The target is the phage tail assembly protein of Rhizobium leguminosarum.

Target sequence: MITYQLSKPVEHGGHTYQNLSFRAPETGDLIAAEQFKGQISQTVAMLAMMSDVPLPAFKRVPLRELYQIMELTKDFLGNALATTGD

Starting antibody Fv: VH: QVQLVQSGAEVKKPGASVKVSCKASGYDFKYDFIHWVRQAPGQGLEWMGTIFILLDLTNYAQKFQGRVSMTRDTSTSTVYMELSSLRYEDTAVYYCARSGMYEDDDEAVQNFDALDYWGQGTLVTVSS VL: QSVLTQPASVSGSPGQSITISCTGTSSDVGDLDLVSWYQQHPGKAPKLMIYEVSKRASGVSSRFSGSKSGNTASLTISGLQAEDEADYYCFSYLKGNLAVFGGGTKLTVL

Predicted structure:
């Protein structure tokens, strides 16, 4: 479980998201993410599912903080995506 | 400011391997995709594959699967493309080019298709 | 054969408008939401002109515009000038996080 606190909360659907917790990805996350075009969109979708944050809310995370989250979670994401048979 | 500088021209024999480098400067490249694109003499552009630097994640065109390897060294801001089992038809100029993310008003936007900076190209000649 | 089909050549006179097409020939190309266009003069690296179908790259003249309809993306160059004579390539995302260039179009300015 990897945690990250947003500098400002994100509001969506009557919920507030600021303290994010990322579980390890599951095969279902990868399959669901493949419906999105482009690797960044797939990565954002995976992070949203791993944190139980709705994708529209997660898309409002500032880009600088998204980069920080990607760095913190890179062993989760790189390992999951590397199984595609390069 | 943003600059991609590639290693010099190479002459190789059939069956050999070549490793071309692409050094990024003027920015923090770890959030980039680095694409490799080649162009045989008198021919069009051919996409070979890409590496997402942050995640060390590669995607290769099917034509090059098993012969191409893309790696990065974040400490030197350098990407490498290695092509093995060279043939005469691998004679080409090899380019690196970058794309990345940027923020649109409402969301992070992937620039996957926007190869906005290109290296100068590296001529690889395969001859006996 | 590329899954993106471009005409081999197009021509126009100075001041005219021309359009270069880029047509997807496979389901792998999808809806062409991530299409870009590159200009290449002889002996030079390609230059990004248009990305995400219709967005102009920094420093690119407003004479260049992009659009799409169905499985065809289009690059339009208005007010044609001698310096526009070059090769033009479309580039698109493919399913599976792959990409492909079109075969290229030689633009001649007569």
């Amino acid at each position: 479980m990897i945690t990250y606190q947003l500098s400002k909360p994100v509001e969506h659907g009557g919920h507030t998201y600021q303290n994010l917790s990322f579980r390890a990805p599951e095969t279902g996350d990868l399959i669901a993410a493949e419906q999105f075009k482009g690797q960044i969109s797939q990565t954002v979708a995976m992070l949203a599912m791993m944190s139980d944050v709705p994708l529209p809310a997660f898309k409002r995370v500032p880009l600088r903080e998204l980069y920080q989250i990607m760095e913190l979670t890179k062993d989760f994401l790189g390992n999951a995506l590397a199984t595609t048979g390069d | 400011q943003v600059q991609l500088v590639q290693s010099g021209a190479e002459v190789k024999k059939p069956g050999a391997s070549v490793k071309v480098s692409c050094k990024a400067s003027g920015y923090d490249f770890k959030y980039d995709f680095i694409h490799w694109v080649r162009q045989a003499p008198g021919q069009g552009l051919e996409w070979m594959g890409t590496i997402f630097i942050l995640l060390d994640l590669t995607n290769y065109a099917q034509k090059f699967q098993g012969r191409v390897s893309m790696t990065r060294d974040t400490s030197t801001s350098t990407v490498y493309m290695e092509l093995s089992s060279l043939r005469y038809e691998d004679t080409a100029v090899y380019y690196c080019a970058r794309s990345g993310m940027y923020e649109d008003d409402d969301e992070a936007v992937q620039n996957f298709d926007a190869l906005d900076y290109w290296g100068q190209g590296t001529l690889v000649t395969v001859s006996s | 054969q590329s899954v993106l089909t471009q005409p081999a050549s197009v021509s126009g006179s100075p001041g005219q408008s021309i359009t270069i097409s880029c047509t997807g020939t496979s389901s792998d190309v999808g809806d062409l939401d991530l299409v870009s266009w590159y200009q290449q003069h002889p002996g030079k690296a390609p230059k990004l002109m248009i990305y995400e179908v219709s967005k102009r790259a920094s420093g690119v003249s407003s004479r260049f515009s992009g659009s799409k309809s169905g499985n065809t993306a289009s690059l339009t160059i208005s007010g044609l000038q001698a310096e526009d004579e070059a090769d033009y390539y479309c580039f698109s995302y493919l399913k599976g996080n792959l990409a492909v260039f079109g075969g290229g179009t030689k633009l001649t300015v007569l």

Every structure and every effect on binding here is a computed prediction, not a measurement.

The first candidate is HC Met101Phe + HC Glu103Gln + LC Leu34Ile (HC and LC mark the antibody's heavy and light chains, each numbered sequentially). In CDR-H3, HC Met101 lies against target Ile40, Leu63, Leu66, Tyr67 and Met70, and HC Glu103 touches target Leu63. LC Leu34, in CDR-L1, has no steady partner. I'd call this set a predicted winner for binding, and it becomes the working design.

HC Phe101 loses a backbone hydrogen bond to target Tyr67 but also reaches target Thr43 and Val44, plausibly filling the hydrophobic patch better. HC Gln103 hydrogen-bonds to the backbone of target Leu63, LC Ile34 meets target Lys37, and HC Val109 pairs backbones with target Lys59. No single change can take the credit.

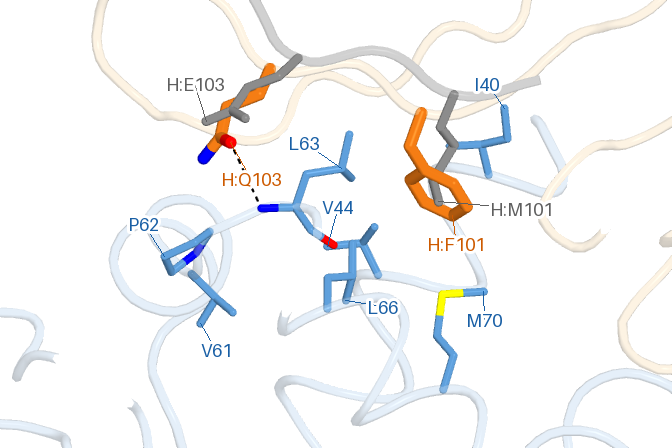
HC Met101Phe + HC Glu103Gln near target Ile40, Val44, Leu63 and Met70, with old side chains gray, new ones orange and target residues blue. These views use one predicted model apiece and draw its polar contacts as dashes; the text goes by what most predictions agree on, which may be fewer bonds.

Next comes HC Phe101Tyr + LC Tyr93Arg. HC Phe101 occupies that hydrophobic patch, while LC Tyr93, in CDR-L3, rests on target Lys37 and Gly38. The predicted call is greatly reduced binding, so neither is kept. The complex cannot be placed reliably. Burying a hydroxyl could be costly, as could bringing a positive charge near a lysine.

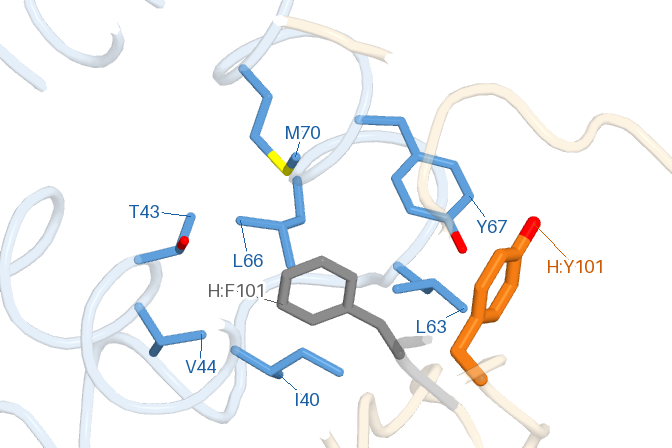
HC Phe101Tyr laid onto the earlier pose, among target Ile40, Val44, Leu66 and Met70.

HC Asp113Ser + LC Asp31Gly removes two carboxylates. HC Asp113, in CDR-H3, hydrogen-bonds to target Ser41 and the backbone of target Ile40; LC Asp31 only grazes target Lys37. The predicted affinity trails that of the working design by far, and the pair is dropped. No trustworthy structure emerges, but serine may be too short to keep those hydrogen bonds.

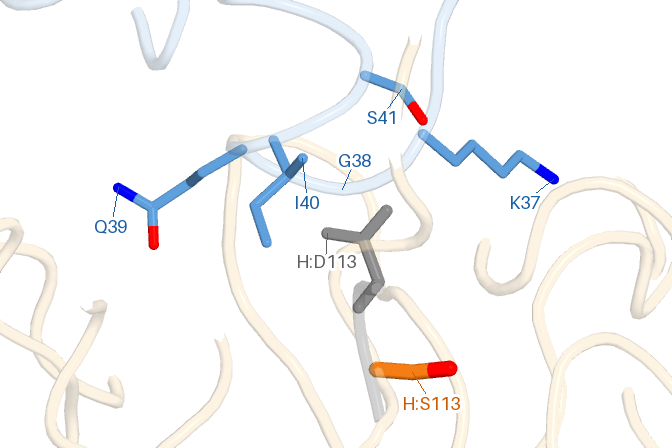
HC Asp113Ser laid onto the earlier pose, beside target Lys37 through Ser41.

LC Gly96His adds a side chain in CDR-L3, where the glycine just brushes target Gly85. I'd call it neutral for predicted binding, and the glycine stays. The histidine only skims target Glu34 and Gly85, probably too lightly to matter.

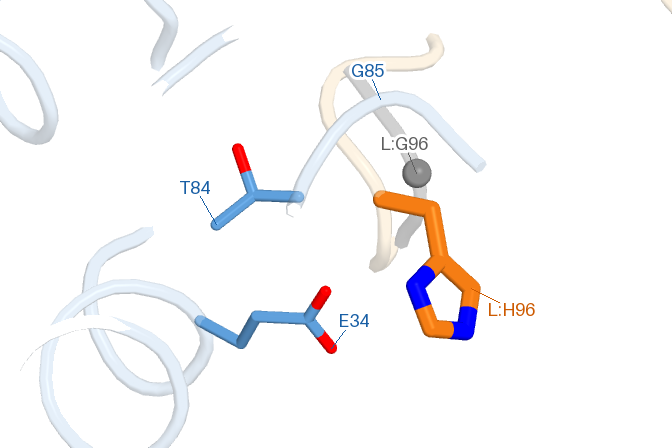
LC Gly96His with target Glu34, Thr84 and Gly85.

HC Tyr31Met replaces a CDR-H1 ring that lies against target Tyr67 and Glu71 and hydrogen-bonds to the latter. The prediction is much weaker binding, so the tyrosine remains. The new geometry is uncertain, but methionine offers neither a flat ring nor a hydroxyl, and either loss could matter.

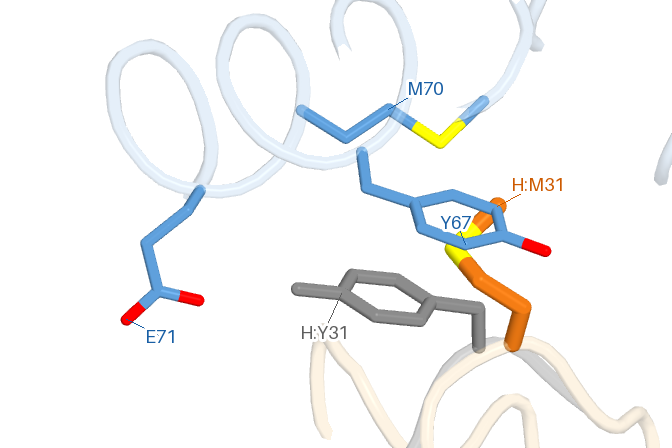
HC Tyr31Met with target Tyr67, Met70 and Glu71.

Now consider HC Leu55Gln + HC Val109Asp. HC Leu55, in CDR-H2, contacts target Lys74, Leu77 and Gly78. HC Val109 sits against target Lys59, Leu63 and Leu66, besides making its backbone bond. Modelled affinity falls far below that of the working design, which stands. There is no dependable pose to inspect, though both changes put polar groups against largely nonpolar surfaces, a likely cost.

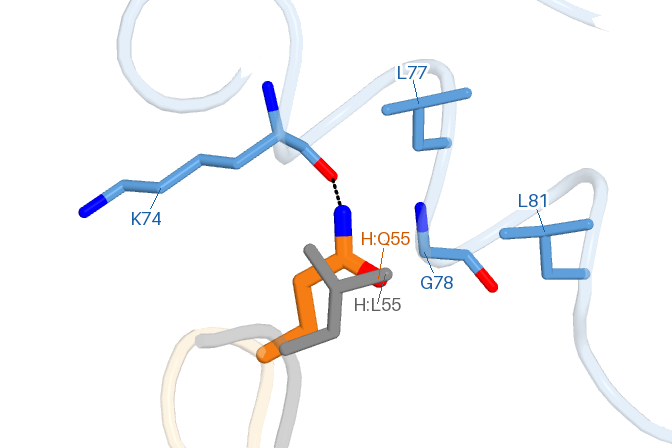
HC Leu55Gln with target Lys74, Leu77, Gly78 and Leu81.

HC Phe101Val + LC Ile34Arg + LC Tyr93Phe alters the ring in the hydrophobic patch and two residues touching target Lys37. I'd call this a predicted loser for binding, and it is set aside. Its contacts cannot be read with confidence. Valine may underfill the patch and arginine may repel the lysine, while the effect of the lost hydroxyl cannot be separated out.

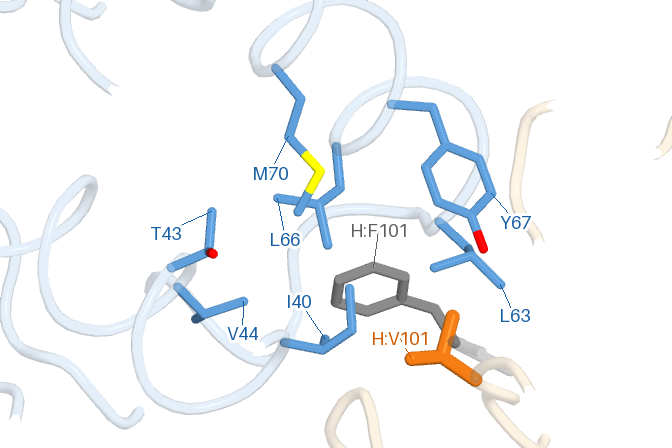
HC Phe101Val among target Ile40, Val44, Leu63, Leu66 and Met70.

HC Phe52Leu exchanges a CDR-H2 ring that touches target Met70 and Leu81 for a branched side chain. The computed call is sharply reduced binding, so the ring stays. The model settles on no clear arrangement, but hydrophobicity alone seems insufficient here.

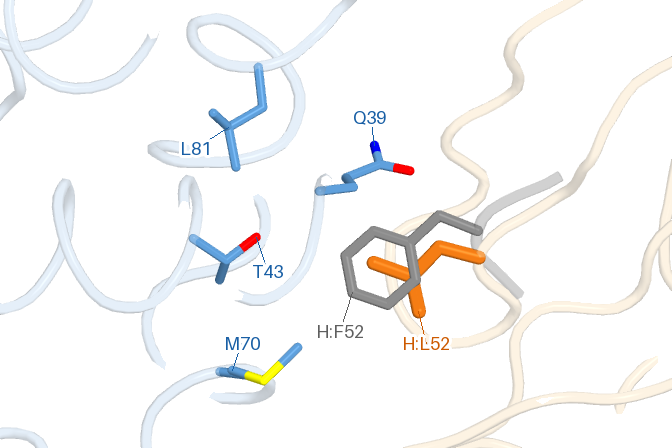
HC Phe52Leu with target Gln39, Thr43, Met70 and Leu81.

LC Gly30Asn changes a CDR-L1 residue with only a glancing contact to target Lys37. Its predicted affinity about equals that of the working design, and it is not adopted. The asparagine's contact is just as faint, suggesting a peripheral position.

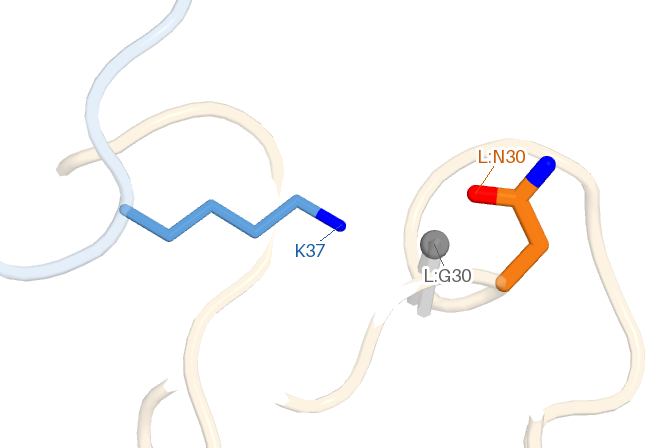
LC Gly30Asn beside target Lys37.

Take HC Asn59Thr + HC Gln103Trp. HC Asn59, in CDR-H2, grazes target Gln39, while HC Gln103 rests on target Pro62 and Leu63 and bonds to the latter's backbone. I'd call the pair neutral for modelled binding, and the working design is unchanged. Neither new residue holds a steady contact, and HC Val109 loses its packing against target Lys59, but LC Asn97 gains a backbone hydrogen bond with target Gln39. The lost contacts may be dispensable or offset by this gain.

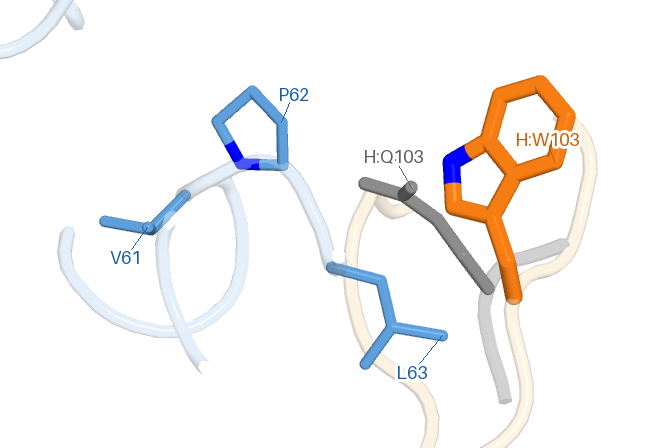
HC Gln103Trp with target Val61, Pro62 and Leu63.

HC Asp113Asn neutralizes the side chain that bonds to target Ser41 and the backbone of target Ile40. The prediction is reduced binding, so aspartate is retained. The pose is unresolved, but since the shape is nearly preserved, the carboxylate probably matters. It suits the exposed backbone NH groups at the start of a target helix, which would also fit the earlier serine result.

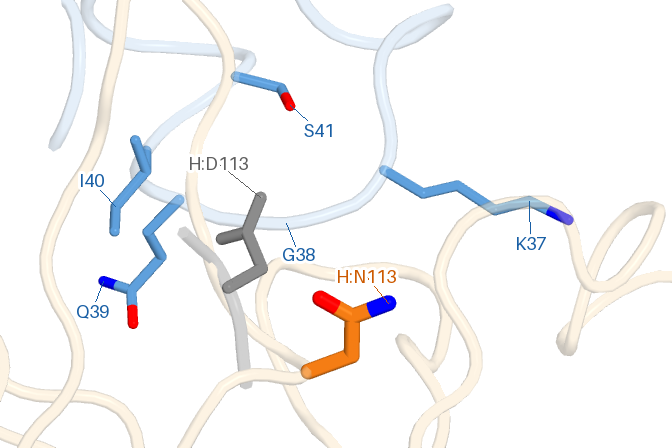
HC Asp113Asn laid onto the earlier pose, beside target Lys37 through Ser41.

HC Leu54Val shortens a CDR-H2 side chain lying against target Met70 and Lys74. Its expected affinity trails the working design's by a wide margin, and it is discarded. No reliable contacts are available; valine may simply fail to reach the target helix.

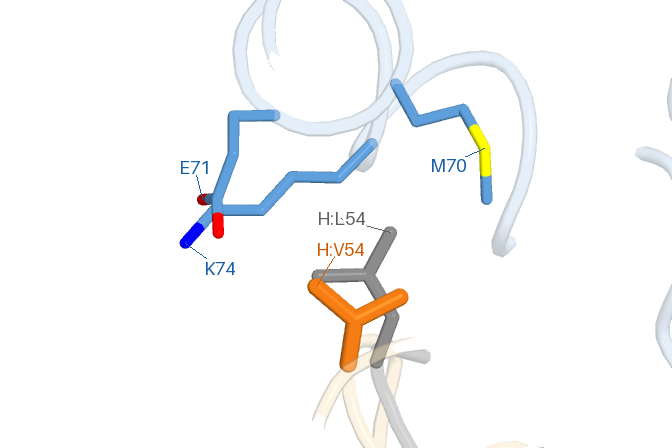
HC Leu54Val with target Met70, Glu71 and Lys74.

HC Leu54Phe enlarges the same side chain, next to target Met70 and Lys74. I'd call it a predicted winner for binding, and it joins the working design. The ring keeps both partners and adds target Glu71. Taken with valine, this suggests that the position rewards reach and a broad nonpolar surface.

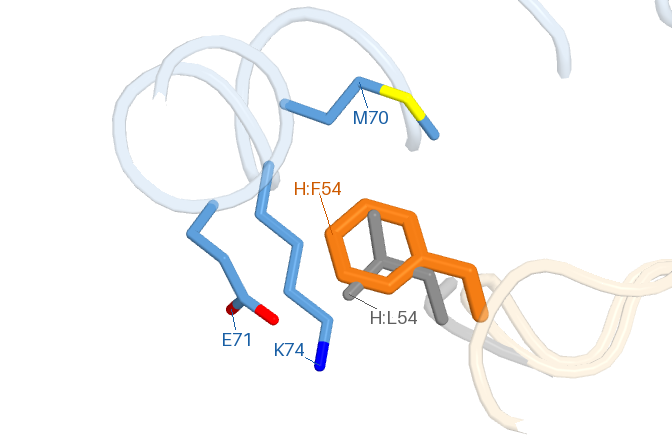
HC Leu54Phe with target Met70, Glu71 and Lys74.

HC Phe112Asn replaces a CDR-H3 ring that only brushes target Ile40. The predicted call is enhanced binding, and the change is carried forward. Asparagine touches the same residue just as lightly, so the contacts do not explain the gain.

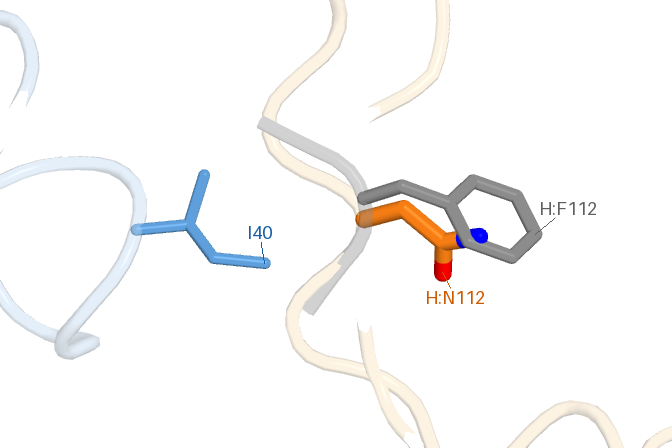
HC Phe112Asn beside target Ile40.

HC Phe52Val returns to the CDR-H2 ring at position 52, which now rests on target Met70. Computed affinity falls far short of the working design's, and the change is rejected. Valine merely grazes target Gln39. Elsewhere, HC Tyr31 loses its packing against target Glu71, although HC Asn59 gains a hydrogen bond to target Gln39 and HC Val109 meets target Leu63. The interface may have shifted unfavorably.

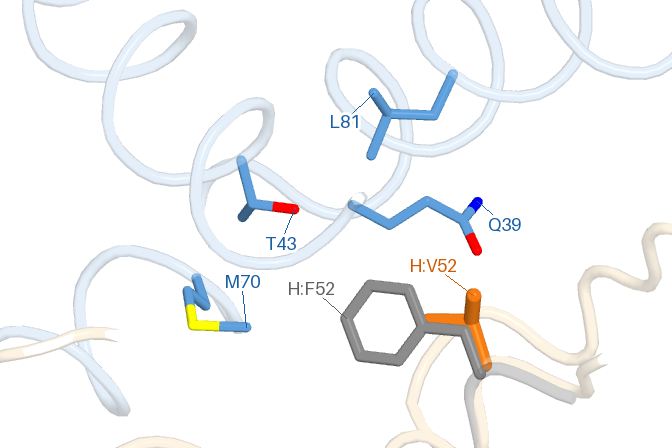
HC Phe52Val with target Gln39, Thr43, Met70 and Leu81.

HC Phe52Asn puts a small amide in place of that same ring against target Met70. I'd call it neutral for predicted binding, so phenylalanine stays. Asparagine has no lasting target contact, and HC Leu55 loses touch with target Lys74. Loss of the ring therefore cannot by itself explain the leucine and valine results. Their branched aliphatic shapes may suit the loop poorly, but the contacts do not settle this.

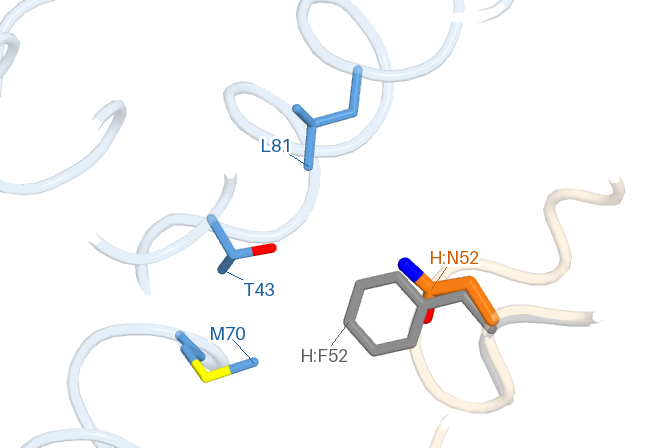
HC Phe52Asn with target Thr43, Met70 and Leu81.

HC Ala108Ile + LC Tyr93Trp enlarges a CDR-H3 residue touching target Lys59 and a CDR-L3 residue now touching target Gly38. The predicted affinity exceeds that of the working design, and both changes are kept. HC Ile108 packs against target Lys59 and Leu66 and forms a backbone-to-backbone hydrogen bond with that lysine. LC Trp93 spreads over target Lys37, Gly38 and Gln39. Fuller packing at either site, or both, could account for the gain.

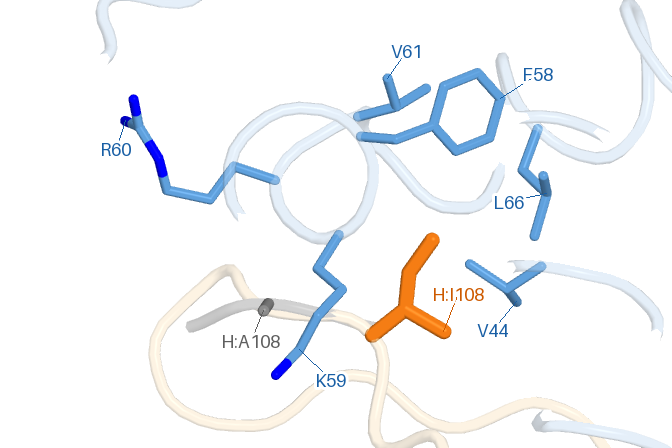
HC Ala108Ile with target Val44, Phe58, Lys59 and Leu66.

HC Asp32Gly + HC Glu107Gly removes two acidic side chains. HC Asp32, in CDR-H1, has no steady target partner, while HC Glu107, in CDR-H3, lies against target Arg60. The prediction is much weaker binding, and neither is kept. HC Gly32 still has no partner, and HC Gly107 only skims target Lys59 and Arg60. HC Ile108 picks up target Arg60, but LC Trp93 loses target Gln39. Lost charge complementarity or more flexible loops could be responsible.

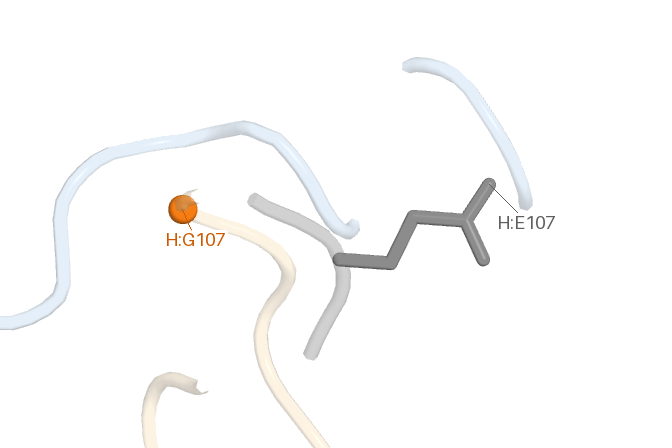
HC Glu107Gly, with the old binder laid onto the new pose and no target residue near enough to draw.

The best design overall thus carries HC Leu54Phe + HC Met101Phe + HC Glu103Gln + HC Ala108Ile + HC Phe112Asn + LC Leu34Ile + LC Tyr93Trp. It is predicted to bind far better than the start, and its interface is modelled with confidence.

Final sequence: VH: QVQLVQSGAEVKKPGASVKVSCKASGYDFKYDFIHWVRQAPGQGLEWMGTIFIFLDLTNYAQKFQGRVSMTRDTSTSTVYMELSSLRYEDTAVYYCARSGFYQDDDEIVQNNDALDYWGQGTLVTVSS VL: QSVLTQPASVSGSPGQSITISCTGTSSDVGDLDIVSWYQQHPGKAPKLMIYEVSKRASGVSSRFSGSKSGNTASLTISGLQAEDEADYYCFSWLKGNLAVFGGGTKLTVL

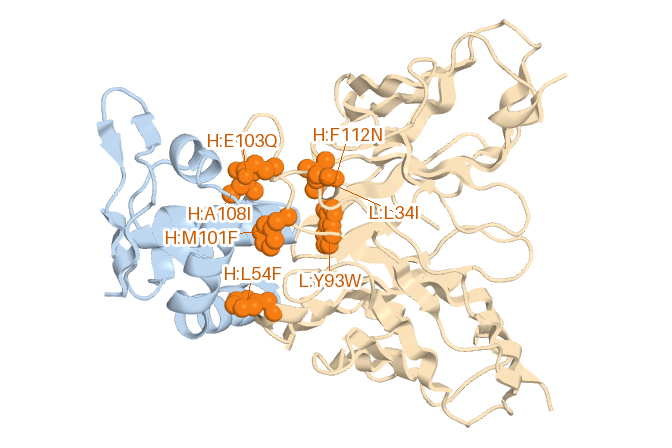
The whole final complex, with the target pale blue, the binder pale orange and side chains that differ from the start as orange spheres.

For this target, the predictions favor large nonpolar side chains against the helices. Phenylalanine at HC 101 covers the patch around target Ile40, Val44, Leu66 and Met70. Phenylalanine at HC 54, tyrosine at HC 31 and leucine at HC 55 line the helix from target Tyr67 to Gly78. Isoleucine at HC 108, by target Lys59, and tryptophan at LC 93, over target Lys37 to Gln39, are favored as a pair.

Among polar residues, the predictions favor aspartate at HC 113, which in the final model bonds to the backbone of target Gln39 and Ile40, and asparagine at HC 112, for reasons the contacts leave open. HC 103, LC 30 and LC 96 appear more tolerant.

They disfavor valine at HC 54, methionine at HC 31, a neutral residue at HC 113, and leucine or valine at HC 52, where phenylalanine or asparagine serves. With less certainty, because these changes came in combinations, they also argue against polar groups on the hydrophobic surfaces, a small side chain at HC 101, arginine near target Lys37, and glycines at HC 32 and HC 107.